Client: My target is the PUA domain of the probable tRNA pseudouridine synthase B from Haloarcula marismortui: LPRVTIAPSAAREVAEGAPVYAPGVIETGPAEVGDATPEIDSQVVSVTPDGAAVCLGTLVSDPDADSGLVVELDRMLV

My starting binder is an antibody Fv: VH: QVQLVQSGAEVKKPGASVKVSCKASGYAFAYARTHWVRQAPGQGLEWMGWIHPKKDKTNYAQKVQGRVTMTADTSTSTAYMDLRSLRSDDTAVYYCARGRKNGPPDVWGQGTTVTVSS VL: DIVMTQTPLSLSVTPGQPASISCKSSQSLVQPYVNPLLYWYLQKPGQPPQLLIYEVEYRFSGVPDRFSGSGSGTDFTLKISRVEAEDVGIYYCMQGWNGRYTFGQGTKVEIK

The two are predicted to dock like this:
């Protein structure tokens, strides 16, 4: 699955049931050629900077947006 | 290796324009923001703006709004900063830097000195 | 845009002693569900800036653990527990609220 890297502080909030908001997103595009690209309305995995999976979610807006909701929680992985 | 390499030093007269280039390598340039930050001699860092090449979206600092245009060429992985109507207080070192979403500029170019003098 | 104010603007430290730099924002940087987008940089003489701390408290890769960040709201602090010769340079805080960035004025750190 495509990945969205989120801040450790945002991951703590997601573990308590929060969705991922724009300020909590750290990385949004492929880091290297060939990496999967997150697309709106598709499933993504939210990960911490060290690669630990936090949740499965649906990308509901541009992950590069400066404000608003970005990932809705489908299922917690922690 | 992530790298940003900038064009060489420029000397300009007041009223002219300058265009600084920033060639990226080692990462997915089209999907990252490229920031421009300048530093006048003996002074602090001043954020000028960023461009997101894939989205063709820019965001400019208020102080330079109207005088700056940031562009990108994804086929050459090169970002450009064009500053018009130059004044002596635009004399500075101009840096480009890779930005991550909601992250700070994390990898910086070597800087380009622009001198504006009569 | 948000103004970032650093104090002190200059700091002279004996090697091995601690240093502390304050950064204050002109408005609250509080956001729901995440730390403020508040960052710290070191610019060594003749070099581009390098990132030290992101999101108030998280050390960037390769940054020694003698560097730590803290704060909330409008008040933020960078601490160096034991200053070394390689830490000389100018330290900047920076905020990234809503995709717009501003730096503090910088704090020059020198060794006595």
């Amino acid at each position: 699955l495509p990945r969205v890297t989120i801040a450790p502080s945002a991951a703590r909030e997601v573990a308590e049931g929060a969705p991922v908001y724009a300020p909590g997103v750290i990385e949004t595009g492929p880091a290297e050629v060939g990496d999967a690209t997150p697309e709106i309305d598709s499933q993504v995995v939210s990960v911490t900077p060290d690669g630990a999976a936090v949740c499965l979610g649906t990308l509901v807006s541009d992950p590069d947006a400066d404000s608003g909701l970005v990932v809705e929680l489908d299922r917690m992985l922690v | 290796q992530v790298q940003l390499v900038q064009s060489g030093a420029e000397v300009k007269k007041p009223g002219a324009s300058v265009k600084v280039s920033c060639k990226a390598s080692g990462y997915a340039f089209a999907y990252a923001r490229t920031h421009w930050v300048r530093q006048a001699p003996g002074q602090g860092l001043e954020w000028m703006g960023w461009i997101h090449p894939k989205k063709d979206k820019t965001n400019y600092a208020q102080k330079v709004q109207g005088r700056v245009t940031m562009t990108a060429d994804t086929s050459t992985s090169t970002a450009y900063m064009d500053l018009r109507s130059l004044r002596s207080d635009d004399t500075a070192v101009y840096y480009c830097a890779r930005g991550r979403k909601n992250g700070p500029p994390d990898v910086w170019g070597q800087g380009t000195t622009v001198t504006v003098s009569s | 845009d948000i103004v970032m104010t650093q104090t002190p603007l200059s700091l002279s430290v004996t090697p091995g002693q601690p240093a502390s730099i304050s950064c204050k924002s002109s408005q609250s940087l509080v956001q729901p569900y995440v730390n403020p987008l508040l960052y710290w940089y070191l610019q060594k003489p003749g070099q581009p800036p390098q990132l030290l701390i992101y999101e108030v408290e998280y050390r960037f890769s390769g940054v020694p653990d003698r560097f730590s960040g803290s704060g909330s709201g409008t008040d933020f602090t960078l601490k160096i527990s034991r200053v070394e010769a390689e830490d000389v340079g100018i330290y900047y805080c920076m905020q990234g609220w809503n995709g717009r960035y501003t730096f503090g004025q910088g704090t020059k750190v020198e060794i006595k």

Where does it sit?

Consultant: Every structure and binding effect I describe is computed, and none is measured. HC and LC mark the binder's heavy and light chains, each numbered sequentially rather than by an antibody scheme.

The LC lies against a target helix that carries P8, S9 and R12, and reaches a short helical turn around target P23. HC CDR3 meets that turn too and follows the target loop through V25, I26 and E27, while HC CDR1 covers target G29 and P30. An acidic target loop containing D64 and D66 borders the site.

Client: Is predicted binding worse or better with HC G103H?

Consultant: Better. HC G103, in CDR3, has no side chain and only grazes target I26, whereas histidine rests against it. Covering that hydrophobic side chain probably outweighs what is lost elsewhere: the packing of HC K101 on target V25 and P63, and of LC Q31 on target P23. This mutant becomes the parent, the design on which we build and against which we compare.

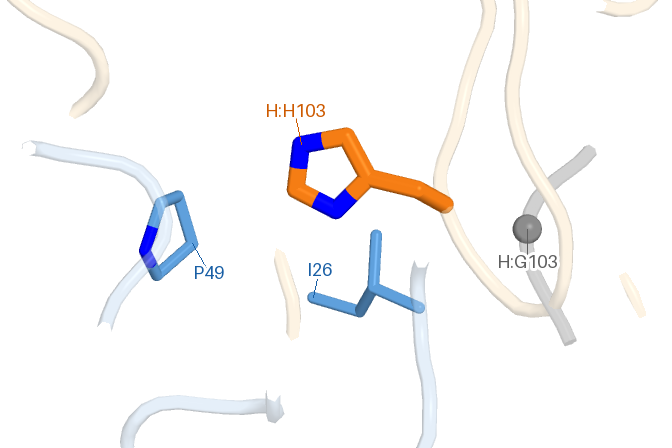
HC G103H beside target I26 and P49, with the old side chain in gray, the new one in orange and target residues in blue. These views use one predicted model apiece and draw its polar contacts as dashes; the discussion ignores those that don't recur across predictions.

Client: Tell me whether HC Y31F affects how the binder binds the target.

Consultant: It doesn't appear to, in the predictions. HC Y31, in CDR1, lies against target P30, and phenylalanine keeps that contact while also touching target G29. The ring seems to do the work, with little help from the hydroxyl. The parent keeps its tyrosine.

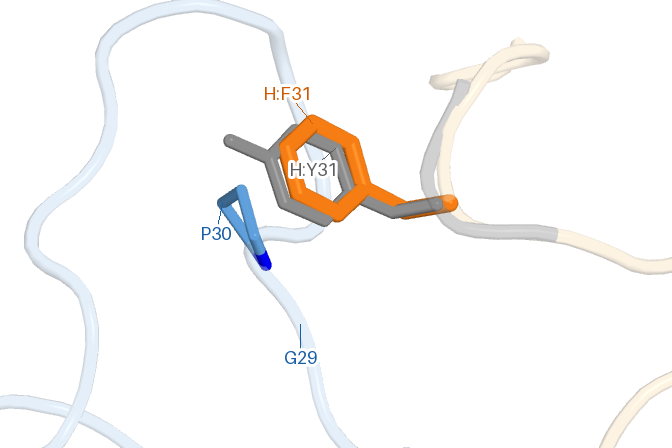
HC Y31F beside target G29 and P30.

Client: Does binding rise after LC E57M?

Consultant: No, it is predicted to fall. LC E57, in CDR2, is just within reach of target R12, and methionine finds no lasting contact with the target. Even a loosely placed glutamate can attract an arginine, so losing the charge is the likely cost.

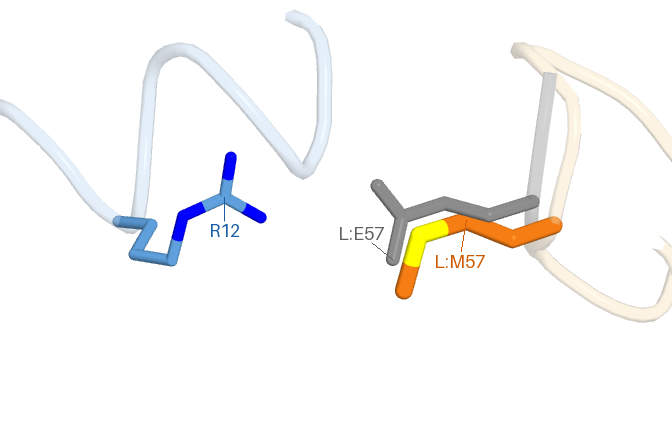
LC E57M and target R12.

Client: For the LC Y54I mutant, which way does binding move, if at all?

Consultant: Upward: computed binding improves. This framework position sits against target P8 with either side chain, and the neighbouring LC E55 loses its contact with target A7. The contacts alone don't explain the gain, though a compact, branched hydrophobic group may fit beside the proline more easily than a long aromatic one. LC Y54I joins the parent.

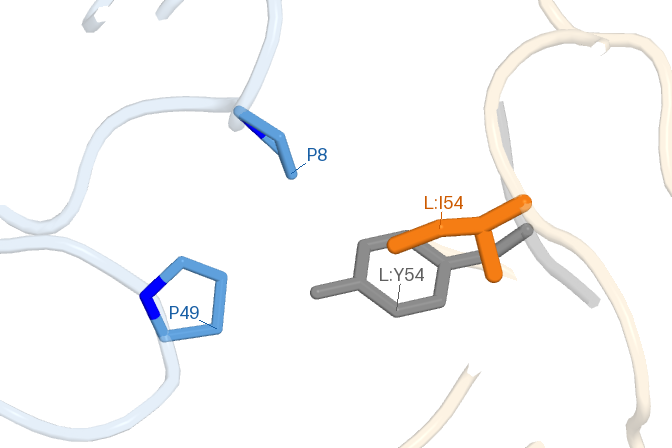
LC Y54I with target P8 and P49.

Client: What would you expect LC Y58R to do to the strength of binding, if anything?

Consultant: Probably weaken it a great deal. LC Y58, in CDR2, lies over target P8 and S9 and hydrogen-bonds to target R12. Arginine retains only the P8 contact, and the binder shifts on the target.

In the new pose, HC R33 and HC K55 form salt bridges with target D66 and D62 respectively, and HC K101 trades a hydrogen bond to the backbone of target D64 for one to that of A22. However, HC R100 leaves target I26, and LC I54 leaves target P8. I infer that a flexible positive side chain near target R12 is a poor substitute for tyrosine, and that new salt bridges need not mean a better interface.

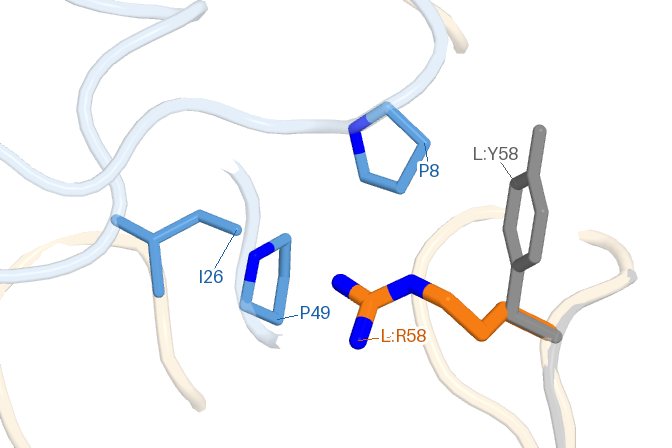
LC Y58R with target P8, I26 and P49, the old binder superimposed on the new pose.

Client: Is binding worse or better with HC R100D?

Consultant: Much worse, by prediction. In the parent, this CDR3 arginine runs along target I26 and E27. The short aspartate no longer reaches I26 and puts its negative charge next to that of E27, so repulsion and lost packing probably both contribute.

Other contacts rearrange too. HC A28 gains target P30, HC K101 moves from target D64 to A22 and T28, and LC E57 loses the salt bridge it makes with target R12 in this parent.

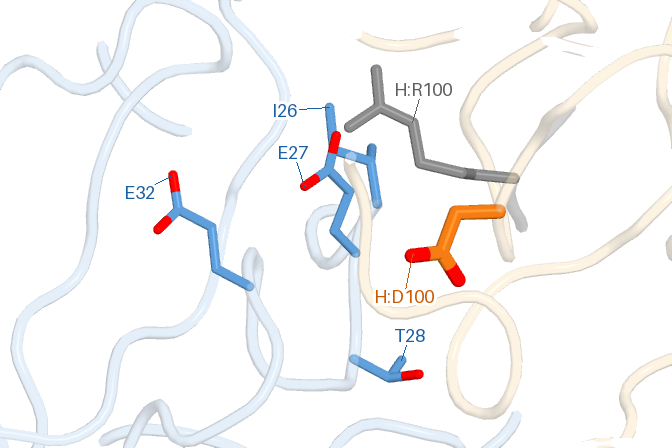
HC R100D with target I26, E27, T28 and E32.

Client: Tell me whether LC E55D has any effect on binding.

Consultant: It seems to: modelled binding weakens. LC E55, in CDR2, hydrogen-bonds to both the backbone and the side chain of target S9. Aspartate loses those bonds and merely brushes target A7 and P8. It has the same charge but is one methylene shorter, which suggests that reach matters here.

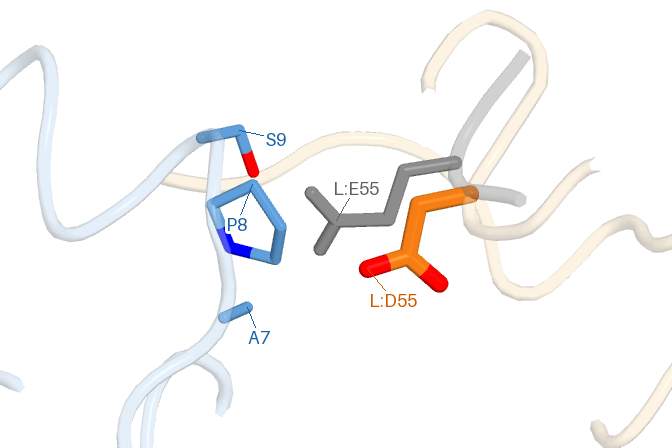
LC E55D beside target A7, P8 and S9.

Client: Determine whether binding rises after LC N35D.

Consultant: No, the prediction is that it falls. LC N35, in CDR1, touches target S9 and hydrogen-bonds to it through its own backbone. Aspartate keeps all that and adds a salt bridge to target R12, but LC E57 loses its bridge to the same arginine. LC V34 also comes off target A10, and HC K101 swaps a backbone partner, target D64, for I26. The new acid may simply compete for an arginine that is already paired, disturbing its neighbours as it does so.

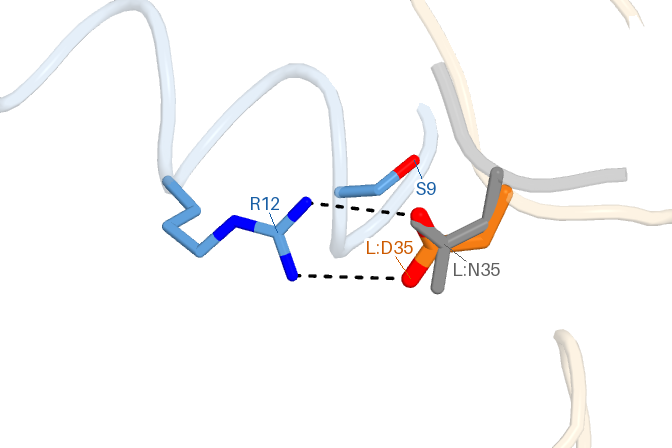
LC N35D beside target S9 and R12.

Client: For the LC I54T mutant, indicate the direction of any change in binding.

Consultant: Downward: predicted binding deteriorates. Isoleucine leans on target P8, while threonine has no consistent contact with the target. HC K101 gains a backbone hydrogen bond with target I26, evidently too little to compensate. Threonine is branched like isoleucine but smaller and more polar, so the position seems to need enough nonpolar bulk to meet the proline. The parent keeps LC I54.

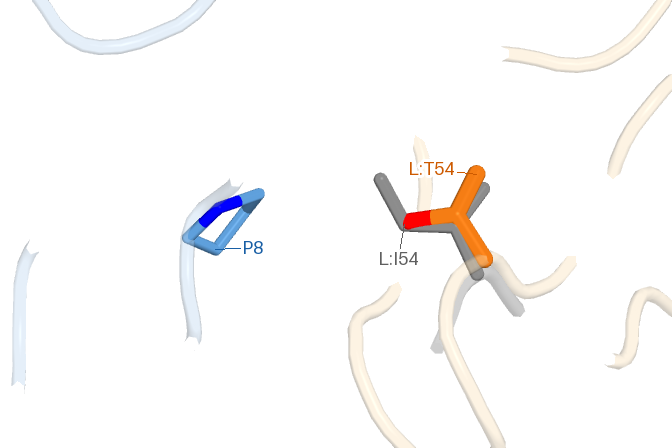
LC I54T and target P8.

Client: What, if anything, should I expect LC Y58W to do to binding strength?

Consultant: Probably weaken it severely. Tyrosine engages target P8, S9 and R12, but with tryptophan the binder cannot be placed reliably, so I have no new contacts to describe. The larger ring may not fit, and it lacks the hydroxyl that can bond to R12. Together with the arginine mutant, this points to a need for tyrosine's particular shape and polar tip.

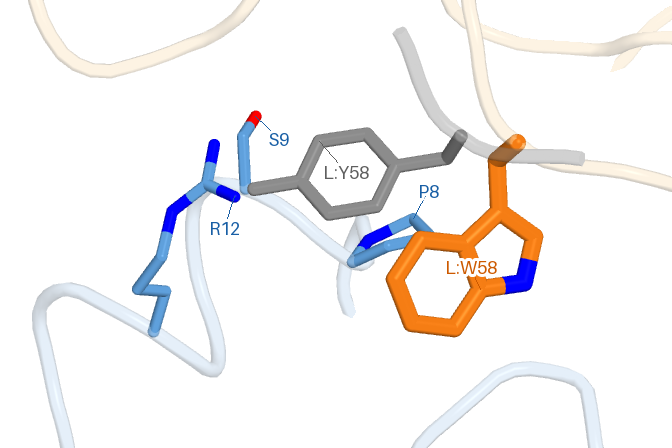
LC Y58W with target P8, S9 and R12.

Client: Does LC E57W make binding worse or better?

Consultant: Worse, as computed. The glutamate's salt bridge to target R12 disappears, and tryptophan settles on nothing in its place. Methionine fares similarly, so this position appears to reward a negative charge and to offer little to a hydrophobic side chain.

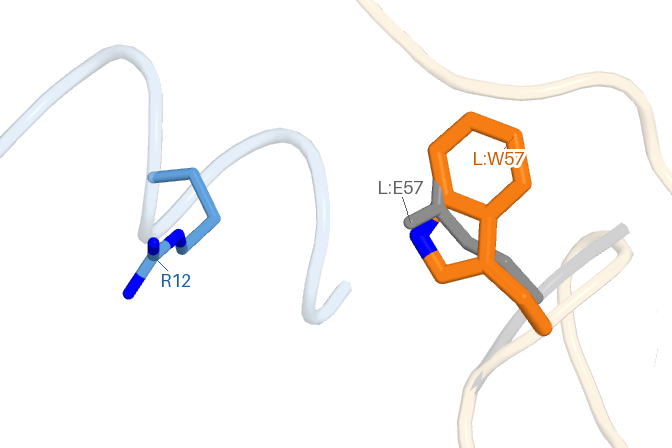
LC E57W and target R12.

Client: Tell me whether HC R100F affects binding.

Consultant: It seems to: predicted binding improves. Phenylalanine keeps the arginine's packing against target I26 and E27 and extends it to T28. Although the arginine pairs with E27 in the starting design, a positive charge is apparently dispensable. A broad nonpolar surface along this loop looks more valuable, which also fits the poor result with aspartate. HC R100F is carried into the parent.

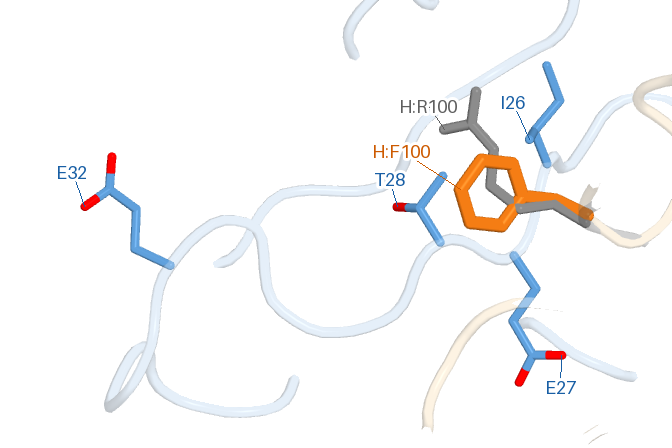
HC R100F with target I26, E27, T28 and E32.

Client: Does binding rise after HC N102F?

Consultant: No, it is expected to fall sharply. HC N102, in CDR3, hydrogen-bonds to the backbone of target P23 and V25. The mutant has no trustworthy pose, so I can reason only from the parent. A small amide suits exposed backbone, whereas a phenyl ring cannot make those bonds and is probably too bulky for the spot.

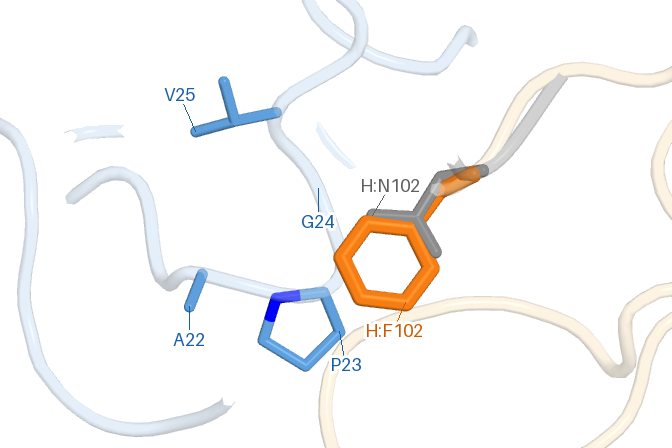
HC N102F with target A22, P23, G24 and V25.

Client: For LC Q31R, what is the direction of any change in binding?

Consultant: Upward: modelled binding improves. LC Q31, in CDR1, makes only glancing contact with target P23, while arginine hydrogen-bonds to that residue's backbone. Its greater length probably brings a donor within range of the carbonyl oxygen. The gain comes even though HC K55 stops packing against target D64 and HC K101 loses a bond to the backbone of target A65. This mutant is the new parent.

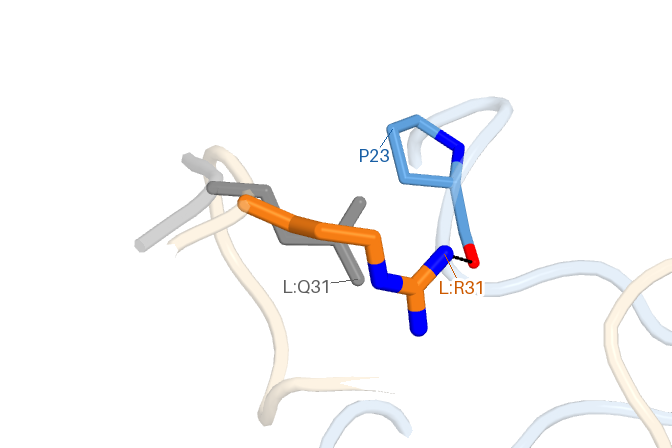
LC Q31R beside target P23.

Client: What would you expect from HC H103R, if anything?

Consultant: Probably much weaker binding. In this parent, HC H103 nestles against target I26 and P49. With arginine, the binder's placement is too uncertain to read contacts from. A long, charged side chain is plausibly a poor match for that nonpolar patch.

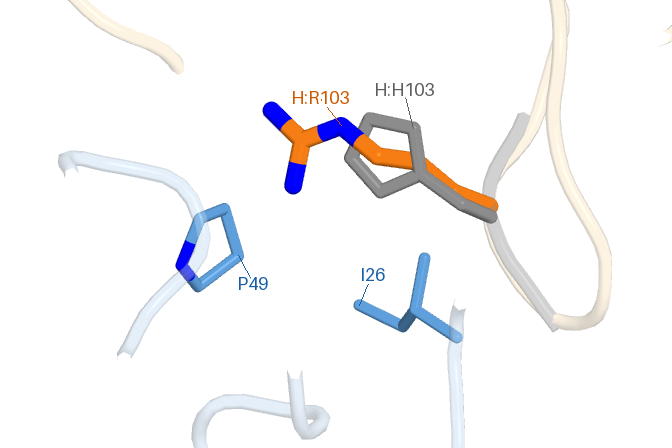
HC H103R with target I26 and P49.

Client: Is binding worse or better with HC H103V?

Consultant: Far worse in the predictions, and again no dependable pose emerges. Valine is hydrophobic, so that property alone seems insufficient to replace histidine against target I26 and P49. Since even glycine allows a defined pose in the starting design, valine's branching near the backbone may crowd the site or distort CDR3, where a flat ring fits. That remains an inference.

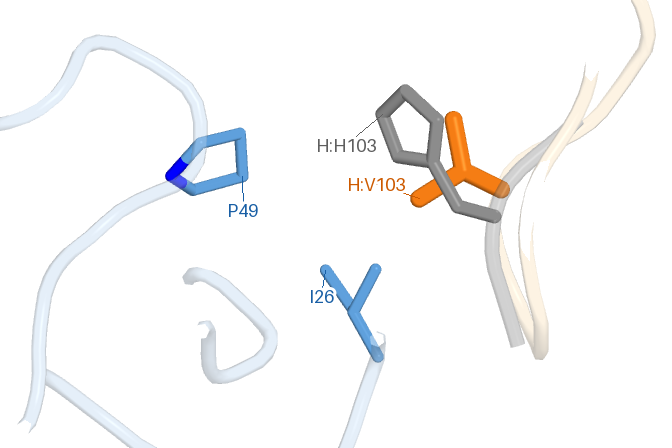
HC H103V with target I26 and P49.

Client: Which design comes out best overall?

Consultant: The one carrying HC G103H + HC R100F + LC Q31R + LC Y54I, which is predicted to bind far better than the starting design and has a confidently modelled interface. Its sequence is: VH: QVQLVQSGAEVKKPGASVKVSCKASGYAFAYARTHWVRQAPGQGLEWMGWIHPKKDKTNYAQKVQGRVTMTADTSTSTAYMDLRSLRSDDTAVYYCARGFKNHPPDVWGQGTTVTVSS VL: DIVMTQTPLSLSVTPGQPASISCKSSQSLVRPYVNPLLYWYLQKPGQPPQLLIIEVEYRFSGVPDRFSGSGSGTDFTLKISRVEAEDVGIYYCMQGWNGRYTFGQGTKVEIK

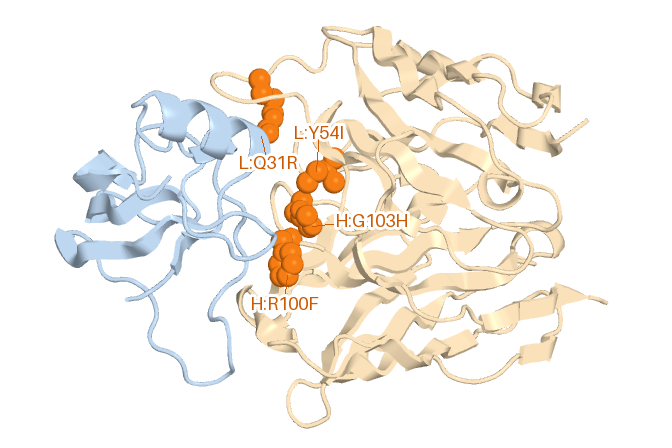
The whole final complex, with the target in pale blue, the binder in pale orange and the side chains that differ from the start as orange spheres.

Client: So what does this target want from a binder?

Consultant: The predictions favor an HC CDR3 that combines ring packing with hydrogen bonds to the target backbone. That means phenylalanine at HC 100 along target I26 to T28, histidine at HC 103 against target I26 and P49, and a small asparagine at HC 102 bonded to the backbone of target V25. HC K101 and HC K55 pair with target acids, though no replacement tests them. At HC 31, either tyrosine or phenylalanine serves against target P30.

Around the target helix, they favor isoleucine at LC 54 against P8, glutamate at LC 55 to reach S9, glutamate at LC 57 to pair with R12, and tyrosine at LC 58 spanning those same target residues. Arginine at LC 31 adds a hold on the backbone of target P23.

The largest predicted losses come from an acid at HC 100, a bulky ring at HC 102, arginine or valine at HC 103, and arginine or tryptophan at LC 58. The predictions also advise against shortening LC E55, making LC 57 hydrophobic, putting a small polar residue at LC 54, or adding an acid at LC 35.